Interviewer: The target is the mycothiol-dependent maleylpyruvate isomerase metal-binding domain-containing protein from Actinomycetes: MTDVLTTVLDDLTAEGDVLDALVADLDEAGWRTPTPAPGWDVATQISHLAWTDEVAVKAATDKEAWDEAVVLAIADPTGFVDTEAIAGAEAAPADLLARWRSGRTALRETLAAFDGGKMPWFGPPMSPTSMATARLMETWAHSLDVHDALGVTPEPSDRIRHVAHLAVRTRDFSFVTQDLVPPSAEFRIDLVSPSGNVWSFGPEDAEQTVTGSALDLCLLATQRVNRADTDLVATGPDADRWLDIAQCFAGPPGEGRSKA

The starting minibinder is: NKEYYISLALFLVRYFKKNYPDEPLVSFIYYILPFYYLAAKSATEEDPGDLTISIDDPEFIEWVKKVIKILQKLLKKLQ

Structure prediction before any mutation:
Amino acid sequence: MTDVLTTVLDDLTAEGDVLDALVADLDEAGWRTPTPAPGWDVATQISHLAWTDEVAVKAATDKEAWDEAVVLAIADPTGFVDTEAIAGAEAAPADLLARWRSGRTALRETLAAFDGGKMPWFGPPMSPTSMATARLMETWAHSLDVHDALGVTPEPSDRIRHVAHLAVRTRDFSFVTQDLVPPSAEFRIDLVSPSGNVWSFGPEDAEQTVTGSALDLCLLATQRVNRADTDLVATGPDADRWLDIAQCFAGPPGEGRSKA
Amino acid sequence: NKEYYISLALFLVRYFKKNYPDEPLVSFIYYILPFYYLAAKSATEEDPGDLTISIDDPEFIEWVKKVIKILQKLLKKLQ
């Protein structure tokens, strides 16, 4: 029997291992390659992931260290993430990689052992499963930026089911972020996974629908692809609008990705 | 009651976005509260393990109350 937390932690480990293999043998020039995220090179991407894993461990295990992280966030709410990522990227690549690997191990162990219900976070308190899911989405999205920087085509995996679920669940937030009224009715959303399975959401008799690949919805909702370059098909005016505005992250709407 | 706190928090966040859009803390909070509130409302039985947040969770409501206090303090400072 495998519970949900173990399944998500295994997927998080697998996703991290893909990114690790991508960067492990880079020389210093490789680590300094710019990514699509402005101001962030490969080292900055890894530094950000390492820092966030470390903060999640602090949130779960070390109130004093967590309170210090909160003080930094309050002091510089729009800049502290960049500041920490850029600072950590100054380390030698071998030291940075070792730091990230250590943090990934510590986080997995911490979340697997957590029995306090929910840990503090910068948003509402997080269950270990929610934290693992958030870390998985973040690892996947930043891994895409590193793949792009290095000219490597990423291999799709059904692990993106977690990102697809989040994209669907955050439909209404996408509308609110655009100062639009969310639709009152659910859409029917039918997605083909990377392995060819069908993932379905919402009622079969919904008036509005979205179909296409799960990969394209996940790329769209994380703003890594332009809608025009997706295979997604919407039926209905609200479903059509959703594909222009979808975002599954808690932040301002981005400028989107340019057409290829 | 929980509906009161959620409504007040959402009102304050929108009020700050309109009246103090350049305040850095506002930019941070403006997206966090609606994101998690709307995700919590949209949960289905097929989605119990991904983002386990519910508006019925006392810890979520206590977090909403903390957000209200932070925004009320900020309002007094800015006025």

Designer: All structures and binding changes here are computational predictions, with no measurement to confirm them.

Interviewer: With Tyr31→Thr + Glu59→His, would the binder hold the target more firmly?

Designer: No, far less firmly, the prediction says. In binder helix 2, Tyr31 lies against the target's Phe173, Thr177 and Gly251 to Pro253, while Glu59 in helix 3 touches target Lys118. The variant cannot be placed reliably. Threonine is probably too short to cover the ring's patch, though either substitution could be responsible.

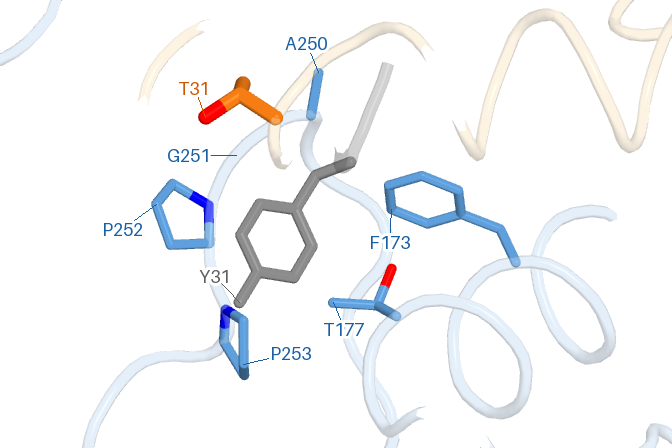
Binder Tyr31→Thr near target Phe173, Thr177 and Pro252, with the old side chain gray, the new one orange and target residues blue. The close-ups each come from a single predicted structure, whose polar contacts are dashed; the text goes by what most predictions agree on, which may be fewer bonds.

Interviewer: Relative to the parent, meaning the best design so far, should Pro24→Asp raise or lower binding?

Designer: Most likely lower it, and sharply. Pro24 in binder helix 2 rests on Pro77 in a target loop, and with aspartate no trustworthy pose emerges. A charged group presumably suits this small nonpolar contact poorly.

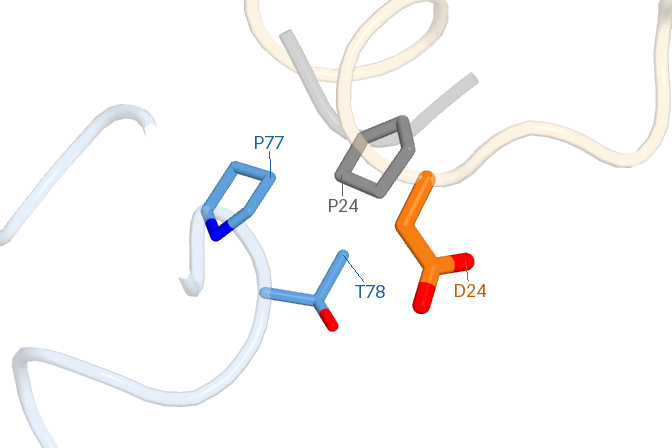
Binder Pro24→Asp beside target Pro77 and Thr78.

Interviewer: What does Leu51→Tyr + Trp63→Met do to binding?

Designer: Predicted binding becomes much weaker. Leu51, in the binder's loop, makes a backbone hydrogen bond to target Arg169. Trp63 in helix 3 covers target Gly123 to Pro125 and hydrogen-bonds to the Gly123 backbone. The new contacts are uncertain. Methionine has neither the broad ring nor its hydrogen-bond donor, but the bulkier tyrosine may also contribute.

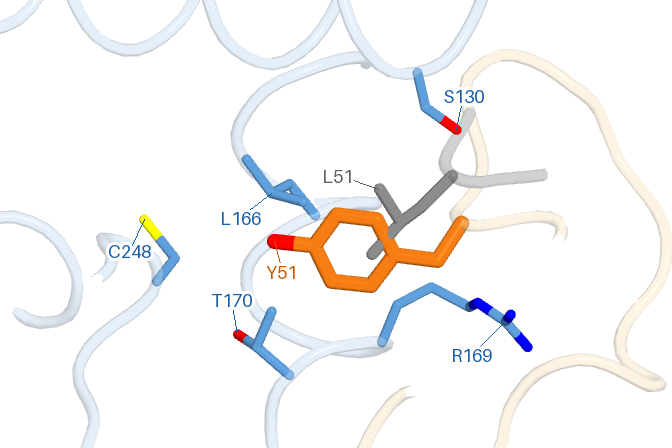
Binder Leu51→Tyr with target Ser130, Leu166 and Arg169.

Interviewer: What is the expected outcome of Phe35→Pro + Asp57→Ser?

Designer: Binding is likely to be badly impaired, and there is no dependable pose. Binder Phe35 nestles among target Thr170, Phe173 and Cys248 to Ala250, and binder Asp57 forms a salt bridge with target Lys118. Proline removes the aromatic ring and may distort helix 2, while serine removes the charge. The two costs cannot be separated.

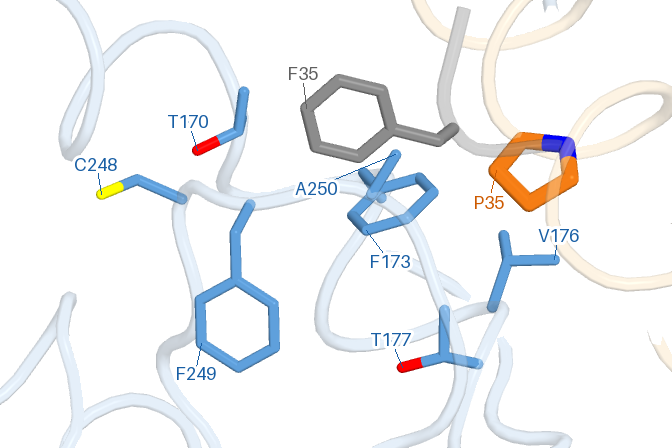
Binder Phe35→Pro among target Thr170, Phe173 and Phe249.

Interviewer: Would Ala39→Ile give a firmer hold?

Designer: Yes, a far firmer one is predicted, and this variant becomes the parent. Ala39 in binder helix 2 offers only a backbone hydrogen bond to target Arg169. Isoleucine keeps it and reaches target Leu166 and Thr170, apparently filling space that a methyl group leaves empty. Nearby, binder Ser42 moves its hydrogen bond from the backbone of Arg169 to its side chain.

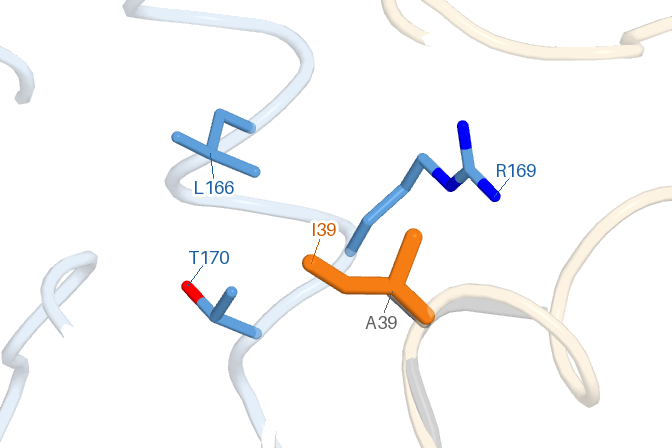
Binder Ala39→Ile facing target Leu166, Arg169 and Thr170.

Interviewer: Would you expect Tyr31→Phe + Ile39→Tyr to raise or lower binding?

Designer: Lower it greatly, most likely. Binder Phe31 keeps the parent's contacts with target Phe173, Gly251 and Pro252. Binder Tyr39, however, makes no stable contact where isoleucine meets target Leu166, Arg169 and Thr170, and binder Leu51 loses its bond to Arg169. I suspect the ring is too large for position 39, although that substitution is not isolated.

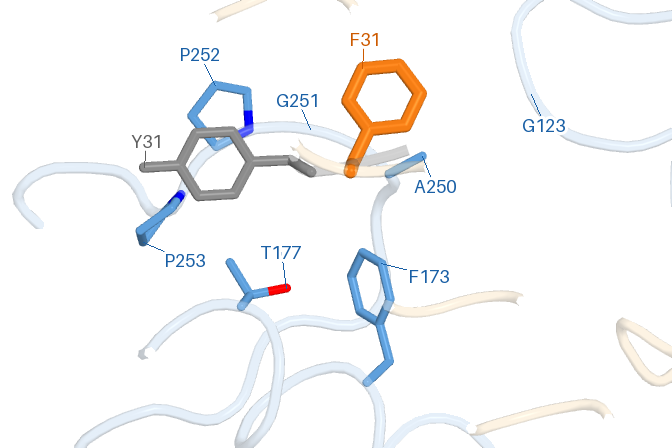
Binder Tyr31→Phe with target Phe173, Gly251 and Pro252.

Interviewer: What consequence does Asp47→Ala + Pro48→Asp have?

Designer: Essentially none for predicted binding, so the parent stays. In the binder's loop, position 47 gives up a glancing touch on target His165. Position 48 trades a backbone hydrogen bond to target Arg169 for a salt bridge with target Arg161. The gains and losses may simply cancel.

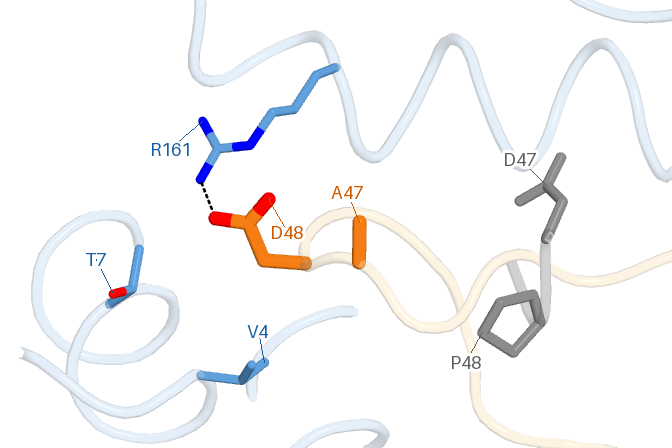
Binder Asp47→Ala + Pro48→Asp near target Val4, Thr7 and Arg161, with the old binder overlaid on the new pose.

Interviewer: How should Tyr36→Phe + Asp50→Thr compare with the parent?

Designer: It is likely comparable, and is not carried forward. Either ring at binder position 36 sits against target Gly123 and Pro124, suggesting the hydroxyl is dispensable. In the binder's loop, Asp50 touches target His162 and His165, whereas threonine touches Thr133, Met137 and His162 and bonds to the His162 backbone. Binder Leu51 loses its bond to target Arg169, perhaps offsetting that.

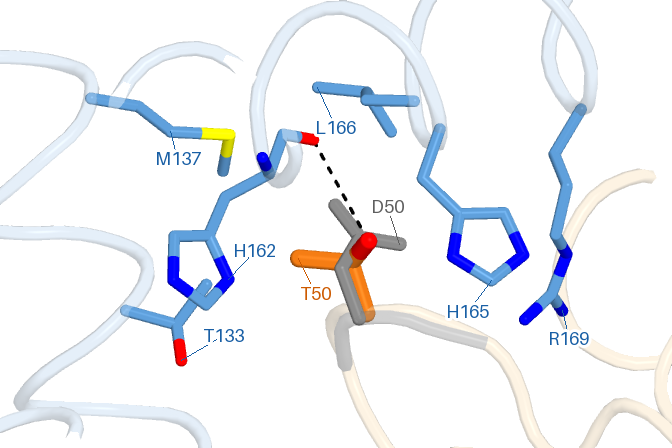
Binder Asp50→Thr among target Thr133, Met137, His162 and His165.

Interviewer: Would the binder hold on more firmly with Pro34→Glu + Glu59→Asp?

Designer: Yes, in the prediction, and this is the new parent. Binder position 34 still touches target Phe173, while position 59 keeps target Pro125 but leaves Lys118. Binder Tyr31 and Phe35 gain contact with target Thr177 and Leu166, respectively, but hydrogen bonds to target Arg169 are lost. These contacts do not clearly explain the gain. Removing a proline may let helix 2 settle better, though the substitutions come as a pair.

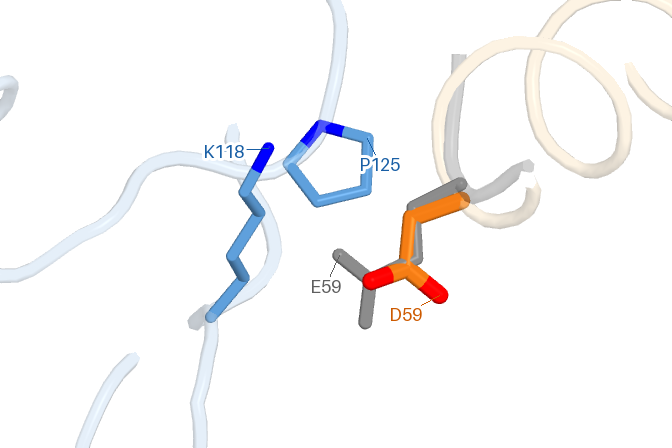
Binder Glu59→Asp beside target Lys118 and Pro125.

Interviewer: Is Tyr36→Lys + Phe60→Leu expected to raise or lower binding?

Designer: To lower it, by a wide margin. Binder Tyr36 and Phe60, from helices 2 and 3, both meet target Pro124. Their replacements still reach it, but position 36 loses target Gly123, and binder Ile39 loses target Leu166. Aromatic faces stack well against proline, so losing either ring could weaken a contact that nominally survives.

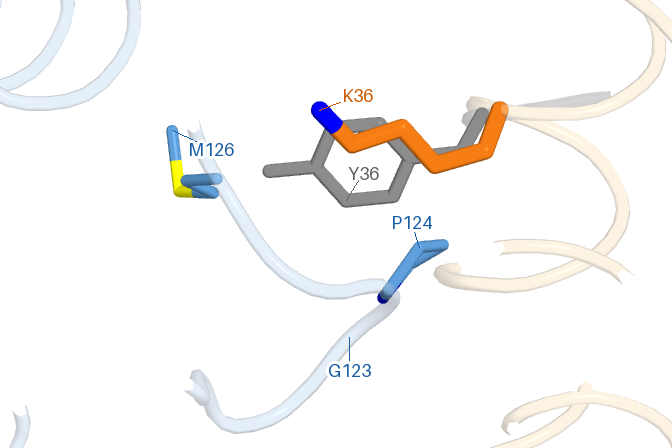
Binder Tyr36→Lys with target Gly123, Pro124 and Met126.

Interviewer: What effect does Phe35→Ile + Ile39→Glu have?

Designer: Computed binding becomes far weaker, and the binder's placement is unresolved. In the parent, these neighbors on one helical face share target Leu166 and Thr170, with binder Phe35 extending to target Phe173 and Phe249. Shrinking one side chain and charging the other plausibly spoils a largely nonpolar fit.

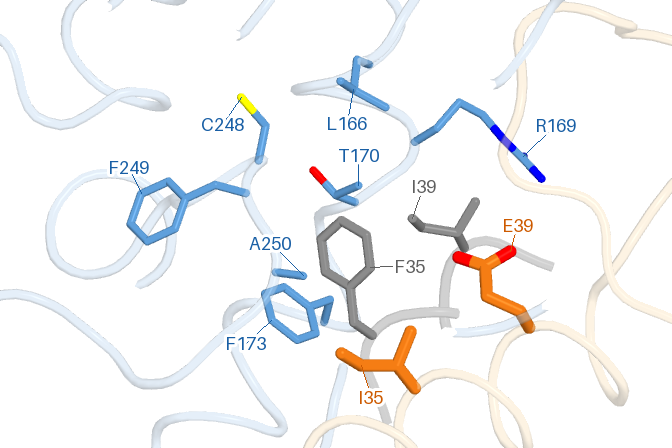
Binder Phe35→Ile + Ile39→Glu facing target Leu166, Thr170, Phe173 and Phe249.

Interviewer: Give me the expected result of Tyr30→Trp + Asp57→Tyr.

Designer: Binding is likely much impaired. Trp30 in binder helix 2 leans on target Val176, which tyrosine only grazes. But binder Tyr57 forfeits the salt bridge with target Lys118 and finds no lasting partner. The whole pose also shifts, so the lost charge pair is only one possible cause.

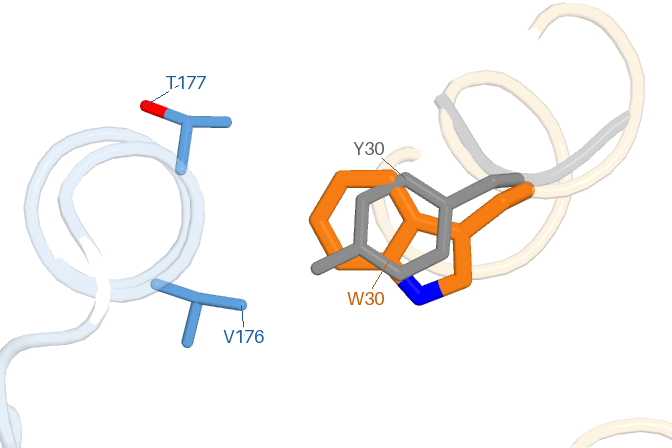
Binder Tyr30→Trp near target Val176 and Thr177.

Interviewer: Would Glu34→Phe + Asp47→Val tighten the hold?

Designer: No, the modelled hold is about as firm as before, and the parent stays. Binder Phe34 adds target Val176 to the existing Phe173 contact, and binder Val47 touches target His165 as aspartate does. Other contacts around binder Thr44 to Glu46 come and go. The extra hydrophobic surface brings no evident net benefit.

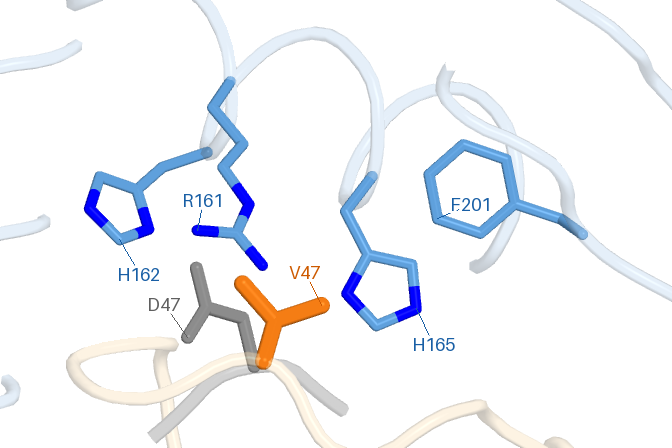
Binder Asp47→Val with target Arg161, His162, His165 and Phe201.

Interviewer: Should Ile39→Leu + Asp59→Asn raise or lower binding?

Designer: Probably neither, so both are left behind. Binder Leu39 keeps target Leu166 and exchanges Thr170 for Arg169, to which it also makes a backbone hydrogen bond. Binder Asn59 retains the contact with target Pro125. Position 39 seems to accept another aliphatic side chain of the same size.

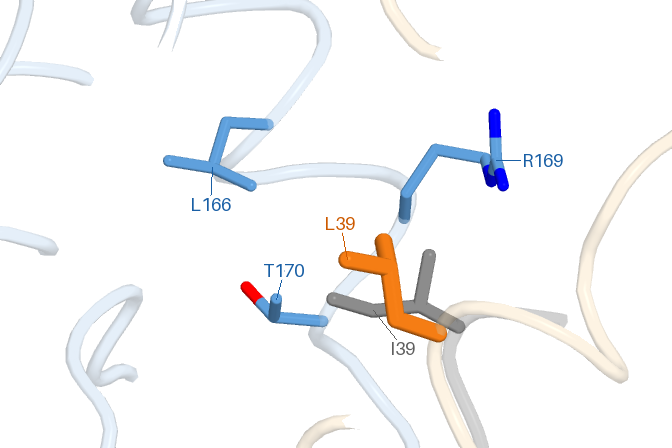
Binder Ile39→Leu beside target Leu166, Arg169 and Thr170.

Interviewer: What happens to binding with Glu34→Gln + Leu38→Gly?

Designer: It is predicted to become stronger, making this variant the parent. Binder Gln34 reaches target Val176 as well as Phe173. Binder Gly38 surrenders leucine's contacts with target Asp172, Phe173 and Val176, and only brushes Arg169. Meanwhile, binder Lys41 gains target Asp172, and binder Ile39 swaps target Leu166 for packing and a backbone bond with Arg169. Less bulk may let the helix reseat, or less negative charge may help near Asp172, but neither substitution earns the credit alone.

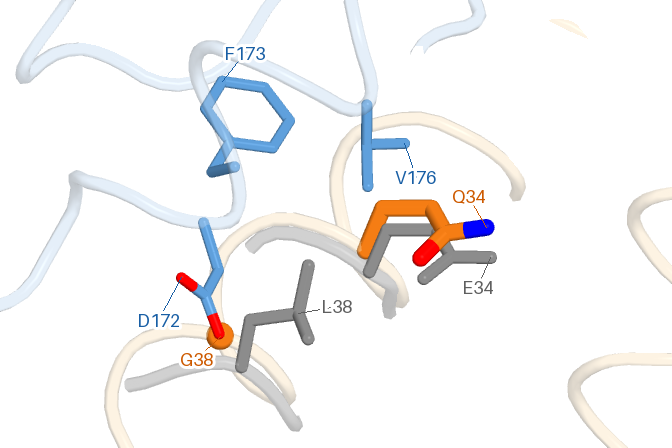
Binder Glu34→Gln + Leu38→Gly facing target Asp172, Phe173 and Val176.

Interviewer: What outcome is expected for Asp59→Gln + Trp63→Leu?

Designer: Binding is likely far poorer, with no reliable bound arrangement. In this parent, binder Asp59 forms a salt bridge with target Lys118, and binder Trp63 spans target Gly123 to Pro125. Glutamine lacks the charge, and leucine lacks the ring and its bond to Gly123. Both variants that replace Trp63 fare badly, which points to the tryptophan, although each carries a second substitution.

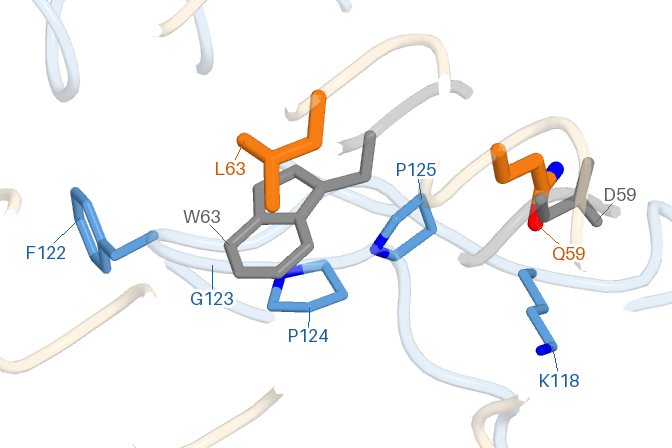
Binder Asp59→Gln + Trp63→Leu with target Lys118, Gly123, Pro124 and Pro125.

Interviewer: Would Leu25→Met make the binder hold more firmly?

Designer: No, about as firmly by prediction, so the parent is kept. Leu25 in binder helix 2 touches target Pro77. Methionine also reaches target Ile74, and binder Phe28 picks up target Phe122. The contacts do not explain why these additions bring no gain.

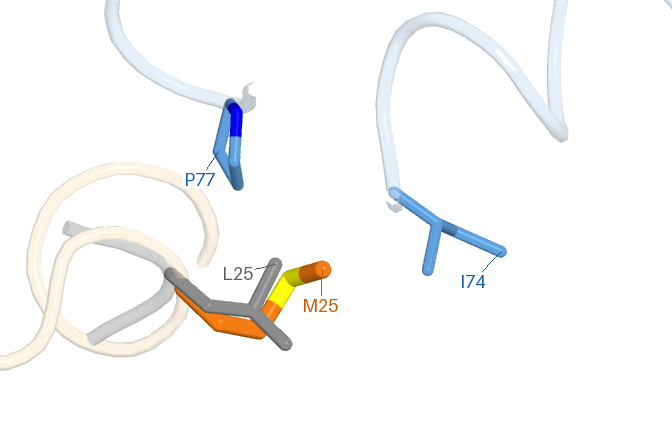
Binder Leu25→Met beside target Ile74 and Pro77.

Interviewer: Which design ranks best overall?

Designer: The one carrying Pro34→Gln + Leu38→Gly + Ala39→Ile + Glu59→Asp, which is predicted to bind far better than the start: NKEYYISLALFLVRYFKKNYPDEPLVSFIYYILQFYYGIAKSATEEDPGDLTISIDDPDFIEWVKKVIKILQKLLKKLQ

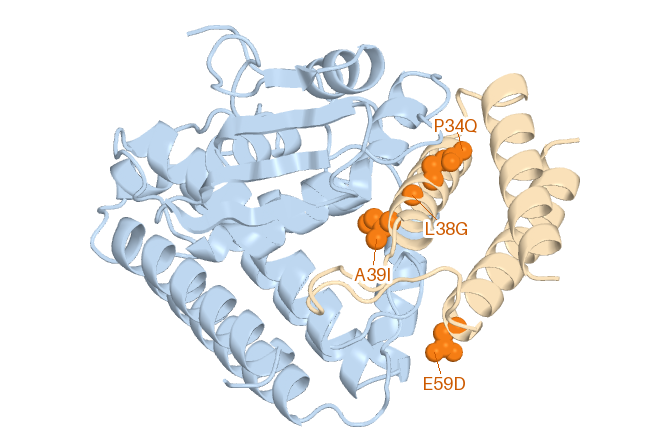
The final complex, with the target pale blue, the binder pale orange and the side chains that differ from the start as orange spheres.

Interviewer: What does this target want from a binder?

Designer: The predictions favor a medium-sized aliphatic side chain at binder position 39, facing the target helix that carries Leu166, Arg169 and Thr170. Isoleucine there is the only gain traced to a single substitution, and leucine appears comparable. They also favor keeping binder Pro24 against target Pro77.

Paired substitutions, which are less conclusive, support two aromatic groupings. Rings at binder positions 31 and 35 cover target Phe173 and the loop from Cys248 to Pro253, while binder Tyr36, Phe60 and Trp63 gather around target Pro124. The favored design also has aspartates at 57 and 59 for target Lys118, glutamine at 34 together with glycine at 38, and a loop that hydrogen-bonds to target Ser130 and Arg169.

The predictions argue against aspartate at binder position 24, proline at 34 or 35, a large ring or a charge at 39, losing the acid at 57, and replacing the interface aromatics with nonaromatic side chains. Extra contacts at 25, 30 or 50 are not enough by themselves to expect stronger binding.